Interviewer: What is the target?

Designer: A CdiI immunity protein domain-containing protein from Pseudonocardiaceae, possibly just one domain of it.

Interviewer: And the site?

Designer: A stretch of helices and loops, rich in acidic side chains, with some hydrophobic ones among them. Every structure and every shift in binding discussed here comes from computation, with no measurement to confirm it.

Interviewer: The target sequence is MNDQITPHEQRTQALRDLVELRIPVRAATSALSRFNWDSEDELVPLTRGDAIRVLRGYLDQTLNTEDIQLWAESLEGRDDVGREPGFADQLTEFLFEVATPELAGPLTPELAQRWIATFSTGSTHK

The starting design, a 67-residue minibinder, is MKIRRVYIIYVRNGGKVIKIRRRAPNPDMKRSLKRLMERIKERAAEIFRAKDPEDIRVYIEIREEEQ

Backbone model:
């Protein structure tokens, strides 16, 4: 078993921690602060499943509004975070809306449920 | 003591100004910031139904705050 972690692997792991909510959002964004957003490569995809997980956390009150906003702010502009094929526009719109309530309005339970329905269309529930 | 970078993004549509606060953690966010500002401009034009996208002006101010 190889325990060595290269800088590329460290960046990828930090991105997974944020995208997949493997650790608290503030800790994940702090861990990523040493890596640039600019990148020639996409290292971790943002998927519909990731978005649904965050939205369910909002609805279950396990994620507060501030943390979900920070999550979206931290992902929206990064080159090293990809988008699930076929859903890039929807995921980008989702991130923008959650990150920018000043312009798009606040996240609400009704809006969260609408996004979950949107992201559930075109995939099997797993 | 740490200095934290905070972005204040001003979106102007005619005489109306909206302030957007972003606490992005990337100190070298040059290309990503340009894309964020363009995305905000495009979305603002859609939301405000601007007839001329150039009526939407986006300006960013970068501030450093102690935590």
């Amino acid at each position: 078993m190889n325990d060595q972690i290269t800088p590329h692997e460290q960046r990828t792991q930090a991105l997974r921690d944020l995208v997949e909510l493997r650790i608290p959002v503030r800790a994940a964004t702090s861990a990523l602060s040493r890596f640039n957003w600019d990148s020639e490569d996409e290292l971790v995809p943002l998927t519909r499943g990731d978005a649904i997980r965050v939205l369910r956390g909002y609805l279950d009150q396990t994620l507060n509004t501030e943390d979900i906003q920070l999550w979206a702010e931290s992902l929206e502009g990064r080159d090293d975070v990809g988008r699930e094929p076929g859903f890039a526009d929807q995921l980008t719109e989702f991130l923008f809306e959650v990150a920018t309530p000043e312009l798009a309005g606040p996240l609400t339970p009704e809006l969260a449920q609408r996004w979950i329905a949107t992201f559930s269309t075109g995939s099997t529930h797993k | 003591m740490k200095i934290r970078r905070v972005y204040i993004i001003y979106v102007r549509n005619g005489g109306k100004v909206i302030k957007i606060r972003r606490r992005a953690p990337n100190p070298d966010m040059k290309r990503s910031l340009k894309r964020l500002m363009e995305r905000i401009k495009e979305r603002a034009a859609e939301i405000f139904r601007a007839k001329d996208p150039e009526d939407i002006r986006v300006y960013i101010e970068i501030r450093e705050e102690e935590q």

Each step mutates the incumbent, the best binder so far, and is judged against it. Mutated residues are always the binder's, and the partners they touch are the target's. What happens with R22T and R39K?

Designer: R22, on the second strand, lies against E73 and A99, forms a salt bridge with E76, and hydrogen-bonds to T100 and the A99 backbone. R39, on the helix, contacts T92 and F96 and also pairs with E76. The variant is predicted to bind far worse, with no reliable placement on the target. Threonine probably cannot reach arginine's partners, though R39K may contribute.

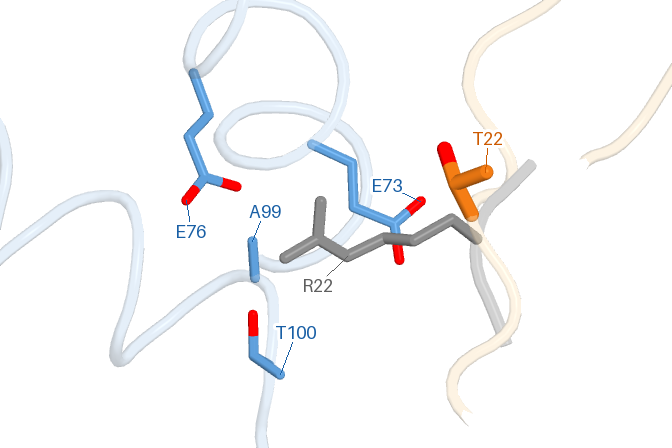
R22T near target E73, E76, A99 and T100, with the old side chain gray, the new one orange and target residues blue. Only one of the repeated predictions is pictured each time, with dashes for its possible hydrogen bonds; the description keeps to bonds found in a majority of the models.

Interviewer: What about R22A with L36I?

Designer: R22 has that same network, while L36, on the helix, only grazes E76. Predicted binding is much worse, again without a trustworthy pose. Alanine offers neither charge nor side-chain hydrogen bonds, a likely cause.

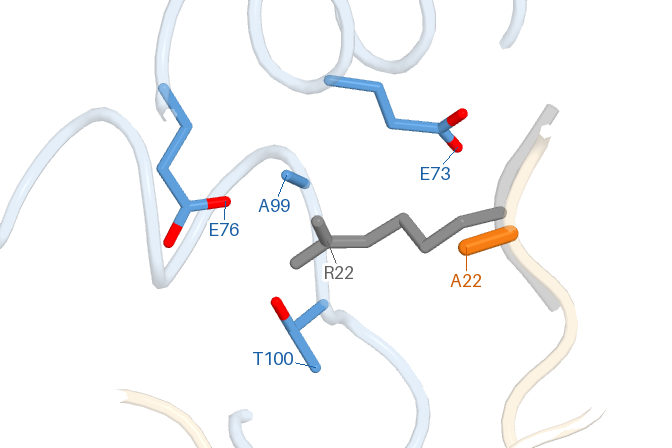
R22A, laid onto the earlier design's pose, with target E73, E76, A99 and T100.

Interviewer: And R21N, L36F, R39E and I47V?

Designer: R21's backbone bonds to E102, L36 skims E76, R39 pairs with E76, and I47, further along the helix, touches L103. This is predicted to bind worse. N21 and V47 keep their contacts and F36 leans on E76, but E39 puts negative charge beside that glutamate. Repulsion plausibly contributes.

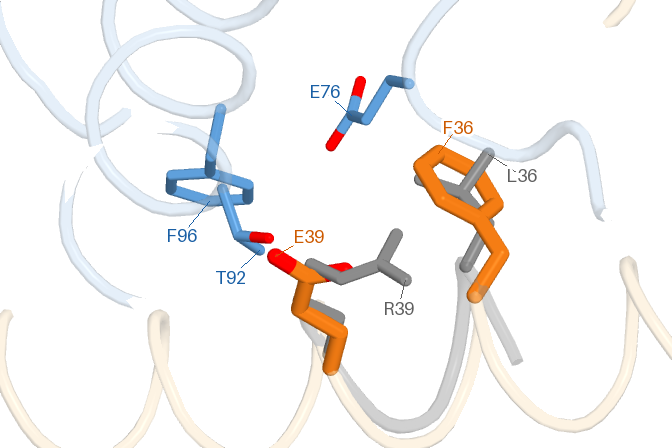
R39E and L36F with target E76, T92 and F96.

Interviewer: How do R22M and R35K fare?

Designer: R22 links E76, A99 and T100, and R35, on the helix, pairs with D79. The prediction is worse binding. K35 keeps its salt bridge, whereas M22 merely brushes E73. Length without arginine's charged, hydrogen-bonding tip seems insufficient.

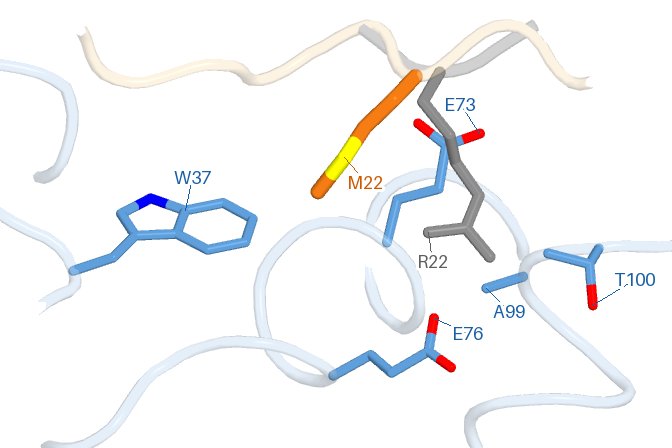
R22M with target W37, E73, E76, A99 and T100.

Interviewer: Take R23H, P25L, D28N and I40M.

Designer: R23, on the strand, pairs with E66 and bonds to E73 through its backbone. In the following loop, P25 rests on W37 and D28 skims N36 and D38. Helix residue I40 touches F96. Binding is predicted to be about the same, so the incumbent stays. H23 loses the salt bridge but the other three keep their partners, and new packing by binder A24 on E73 and S74 may compensate.

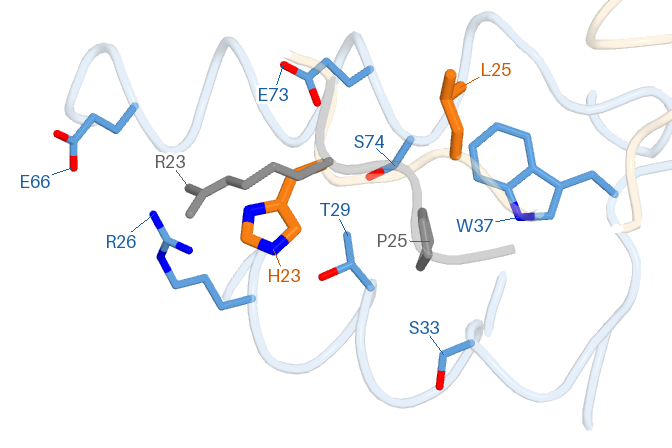
R23H and P25L with target residues including W37, E66, E73 and S74.

Interviewer: What of K16E, I20V, P25Y and R35K?

Designer: On the strand, K16 has no lasting contact and I20 covers T100, E102 and L103. P25 touches W37, and R35 pairs with D79. Predicted binding is essentially unchanged, and the incumbent stands. V20 loses E102, Y25 leaves the target, and K35 retains D79. Binder R21 takes over E73 and E76 from R22, perhaps preserving binding by keeping an arginine there.

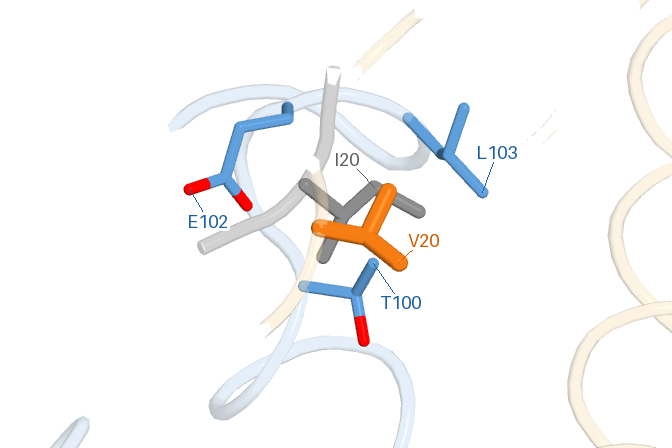
I20V with target T100, E102 and L103.

Interviewer: Suppose the mutations are N26G, D28M, I47Y and Q67E.

Designer: In the loop, N26 touches N36, and D28 grazes N36 and D38. I47 rests on L103, and the terminal Q67 has no stable partner. This variant is predicted to bind better, and all four mutations carry forward. The backbones of binder P25 and G26 now hydrogen-bond to W37, M28 packs against that tryptophan, and Y47 keeps L103. Glycine's flexibility may let the loop settle, while methionine removes negative charge near D38, but neither effect is isolated.

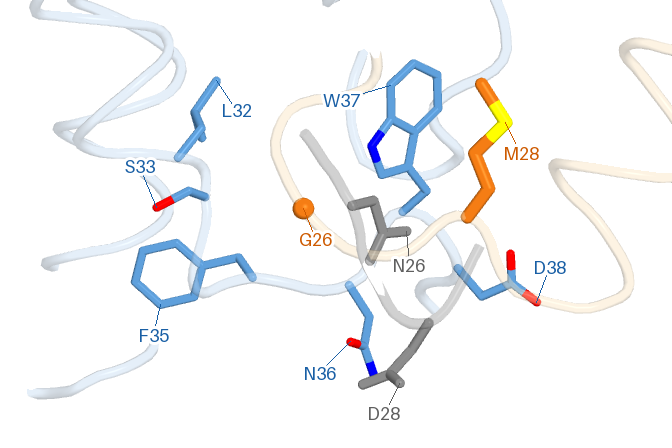
N26G and D28M with target L32, S33, F35, N36, W37 and D38.

Interviewer: From there, K2R, R22F, L36I and I40Y?

Designer: K2, near the N-terminus, hydrogen-bonds to S30, R22 engages E76 and T100, L36 skims E76, and I40 touches F96. The result is predicted to bind far worse. R2 loses its partner, I36 makes only glancing contact, and Y40 shifts to T100. F22 lies on E73, but its ring cannot replace arginine's polar bonds, probably the main cost.

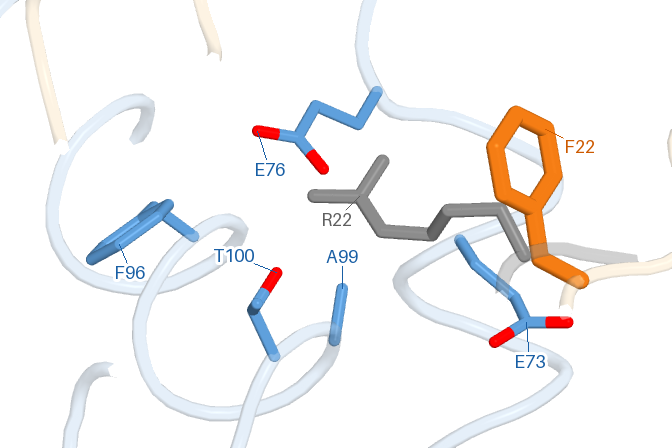
R22F with target E73, E76, F96, A99 and T100.

Interviewer: Consider I20P, R22M, R43A and Y47W.

Designer: I20 covers T100, E102 and L103, R22 pairs with E76, helix residue R43 lies on F96 and pairs with E97, and Y47 touches L103. Much worse binding is predicted, and no dependable pose emerges. Two salt-bridging arginines disappear and proline may distort the strand, so the blame cannot be divided.

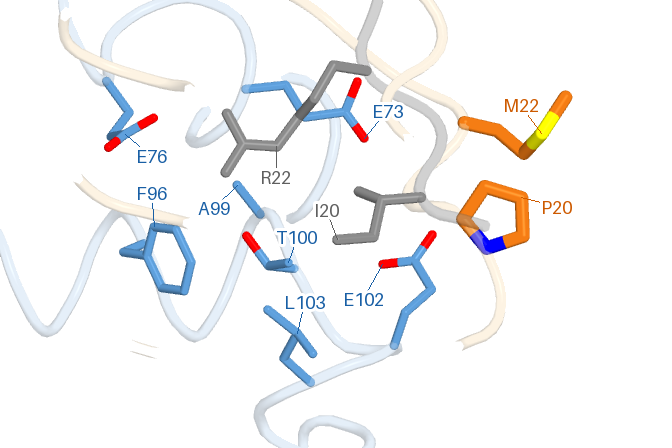
R22M and I20P, laid onto the earlier design's pose, with target residues including E76, T100, E102 and L103.

Interviewer: What do S32N and L36I do?

Designer: S32, early in the helix, hydrogen-bonds to D38, and L36 hardly reaches E76. The pair is predicted to bind better and enters the incumbent. N32 sits against W37 and hydrogen-bonds to D79 and the G77 backbone, while I36 packs on E76 and G77. The longer amide and branched isoleucine seem to fit this target loop more closely, although binder R39 loses its salt bridge to E76. L36I's earlier setbacks both came with R22 replaced.

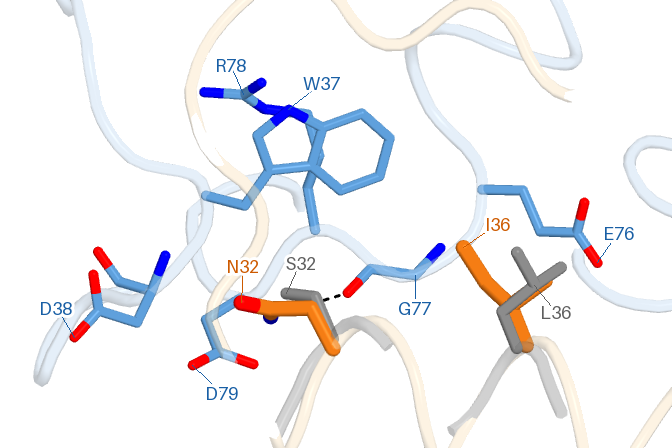
S32N and L36I with target W37, D38, E76, G77, R78 and D79.

Interviewer: How about K2Q and R31L?

Designer: K2 now just brushes S30. R31, on the helix, pairs with D79 and bonds to the S39 backbone. Predicted binding gets worse. Neither replacement holds a contact, and the binder's loop loses backbone bonds, suggesting that R31 helps secure this region.

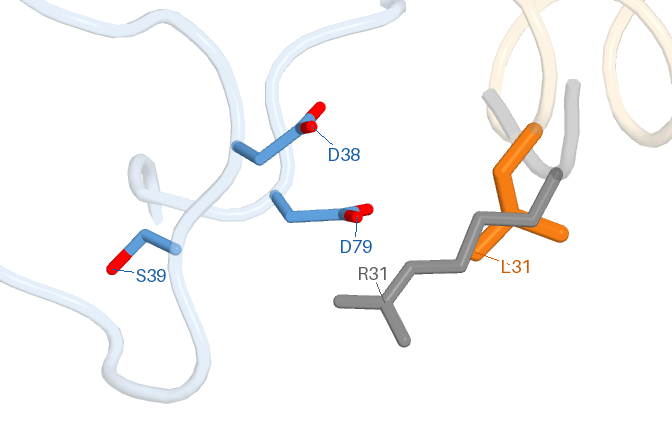
R31L with target D38, S39 and D79.

Interviewer: And K19N with M28I?

Designer: K19, on the strand, grazes E102, and M28 packs on W37. They are predicted to bind about as well as the incumbent, which remains. Both replacements keep those contacts, so another hydrophobic side chain appears adequate against the tryptophan.

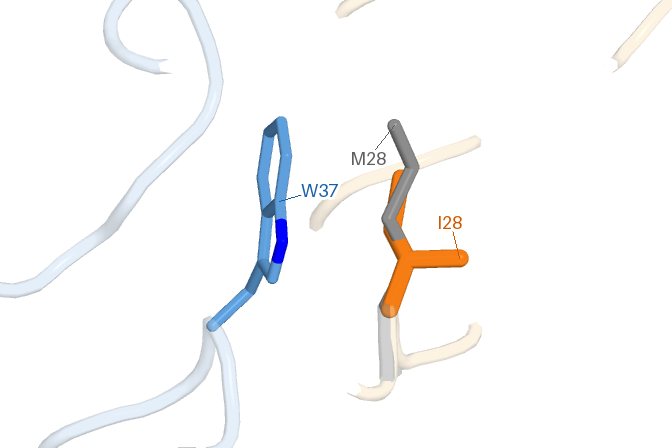
M28I with target W37.

Interviewer: What follows from I18M, R23Q, I36V and I40A?

Designer: I18, on the strand, skims E102 and L103. R23 now pairs with E66 and E73 and touches L70, despite the nearby positive charge of target R26. I36 contacts E76 and G77, and I40 contacts F96. This is predicted to bind far worse. The pose shifts, M18 packs more closely, V36 trades G77 for F96, A40 keeps F96, and Q23 retains only its backbone bond. Lost salt bridges and smaller helix side chains may both matter.

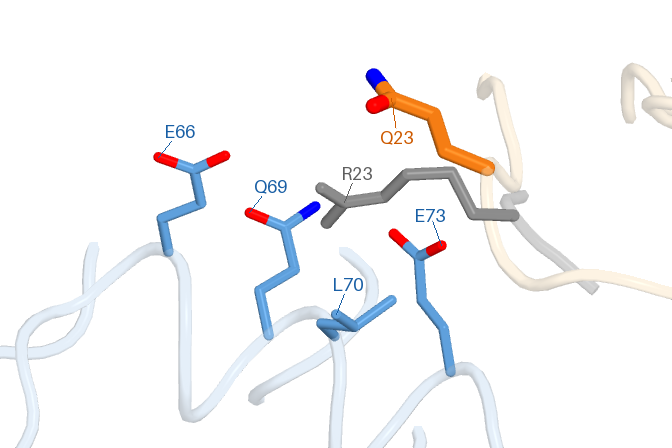
R23Q with target E66, Q69, L70 and E73.

Interviewer: Take R4I, P25Y, K34R and R39L.

Designer: R4, on the first strand, sits near the like-charged R26. P25 nestles among T29, L32, S33 and S74, with backbone bonds to W37 and R78. On the helix, K34 has no partner and R39 touches F96. Worse binding is predicted. I4 and R34 make no lasting contact, L39 keeps F96, and Y25 lies on T29 and L70 as the loop loses backbone bonds. Tyrosine was tolerated earlier, so its bulk may matter only in the reseated loop.

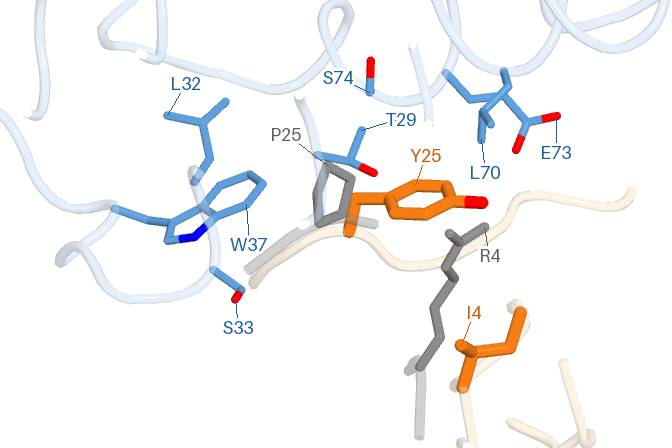
P25Y and R4I with target residues including T29, L32, S33, L70 and S74.

Interviewer: What about R4Q, I20G, R23I and R43E?

Designer: R4 neighbors R26, I20 covers T100, E102 and L103, R23 pairs with E66 and E73, and R43 pairs with E97. Predicted binding is far worse, with no credible pose. Glycine removes a packing side chain, isoleucine cannot form salt bridges, and glutamate could repel E97. Any might contribute.

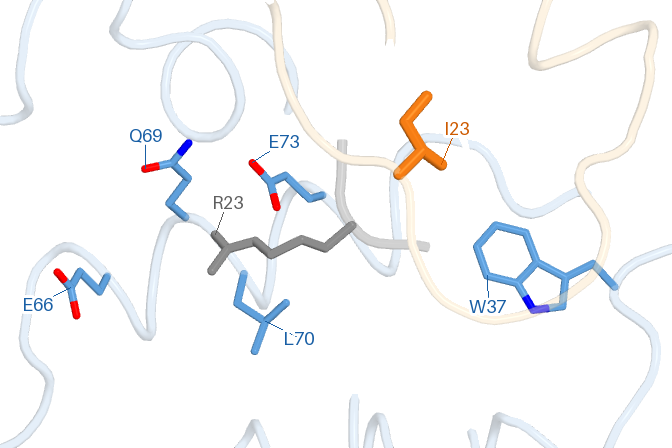
R23I with target W37, E66, Q69, L70 and E73.

Interviewer: How do M29N and R43N compare?

Designer: M29, in the loop, touches D38, and R43 contacts F96 and E97. The variant is predicted to bind worse. N29 keeps D38 and N43 keeps F96, but the salt bridge to E97 goes, a plausible cause. Binder R31 also loses its bond to S39.

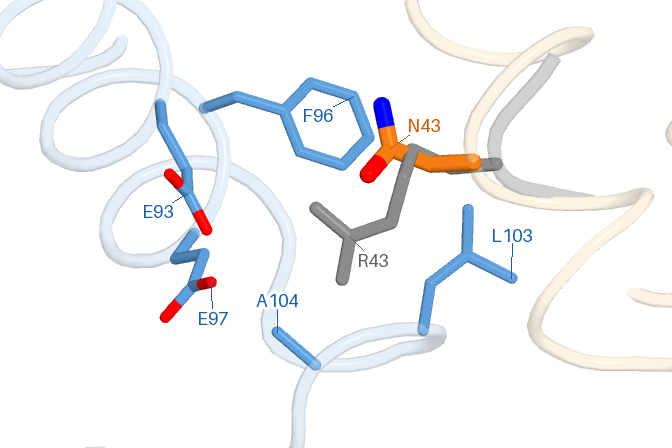
R43N with target E93, F96, E97, L103 and A104.

Interviewer: And I18H, R21K, R23K and Y47T?

Designer: I18 grazes E102 and L103, R21 grazes E73 and E102, R23 pairs with E66 and E73, and Y47 rests on L103. Again the prediction is worse binding. H18 loses contact, K21 changes little, and T47 bonds to the L103 backbone. K23 stays near target R26 without the salt bridges, so charge alone may not replace arginine's reach.

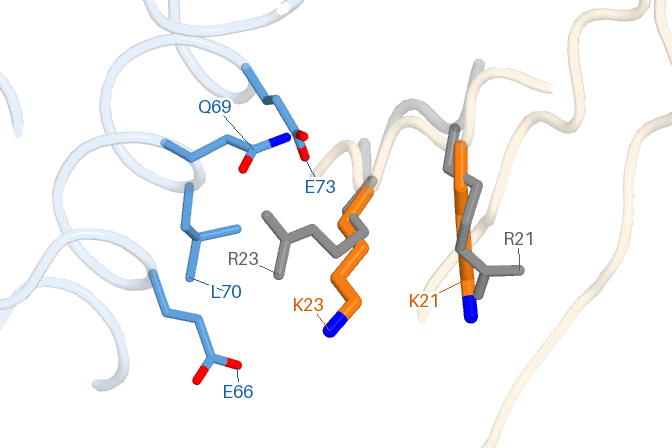
R23K and R21K with target E66, Q69, L70 and E73.

Interviewer: Which design comes out best?

Designer: The one carrying N26G, D28M, S32N, L36I, I47Y and Q67E. It is predicted to bind far better than the start, with a confidently modelled interface.

Its sequence is MKIRRVYIIYVRNGGKVIKIRRRAPGPMMKRNLKRIMERIKERAAEYFRAKDPEDIRVYIEIREEEE

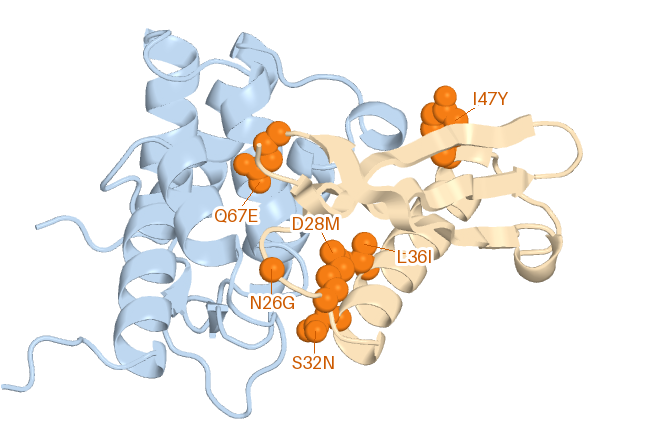
The final complex, with the target pale blue, the binder pale orange and side chains that differ from the start as orange spheres.

Interviewer: So what does this target want from a binder?

Designer: The predictions favor arginines facing its acidic residues: binder R22 at E76, R31 at D79, R43 at E97, and R23 at E66 and E73, though histidine passed at 23 early on. Either arginine or lysine serves at 35. They favor a close-fitting binder loop with P25, G26 and a hydrophobic residue at 28 against target W37, then N32 and I36 along target E76 to D79. Hydrophobic side chains at binder 20, 40 and 47 cover target F96 and L103.

Since the mutations came in groups, individual roles remain inferences. Still, the predictions argue against replacing R22, putting acids at binder 39 or 43, placing glycine or proline at 20, and crowding position 25 once the loop is seated.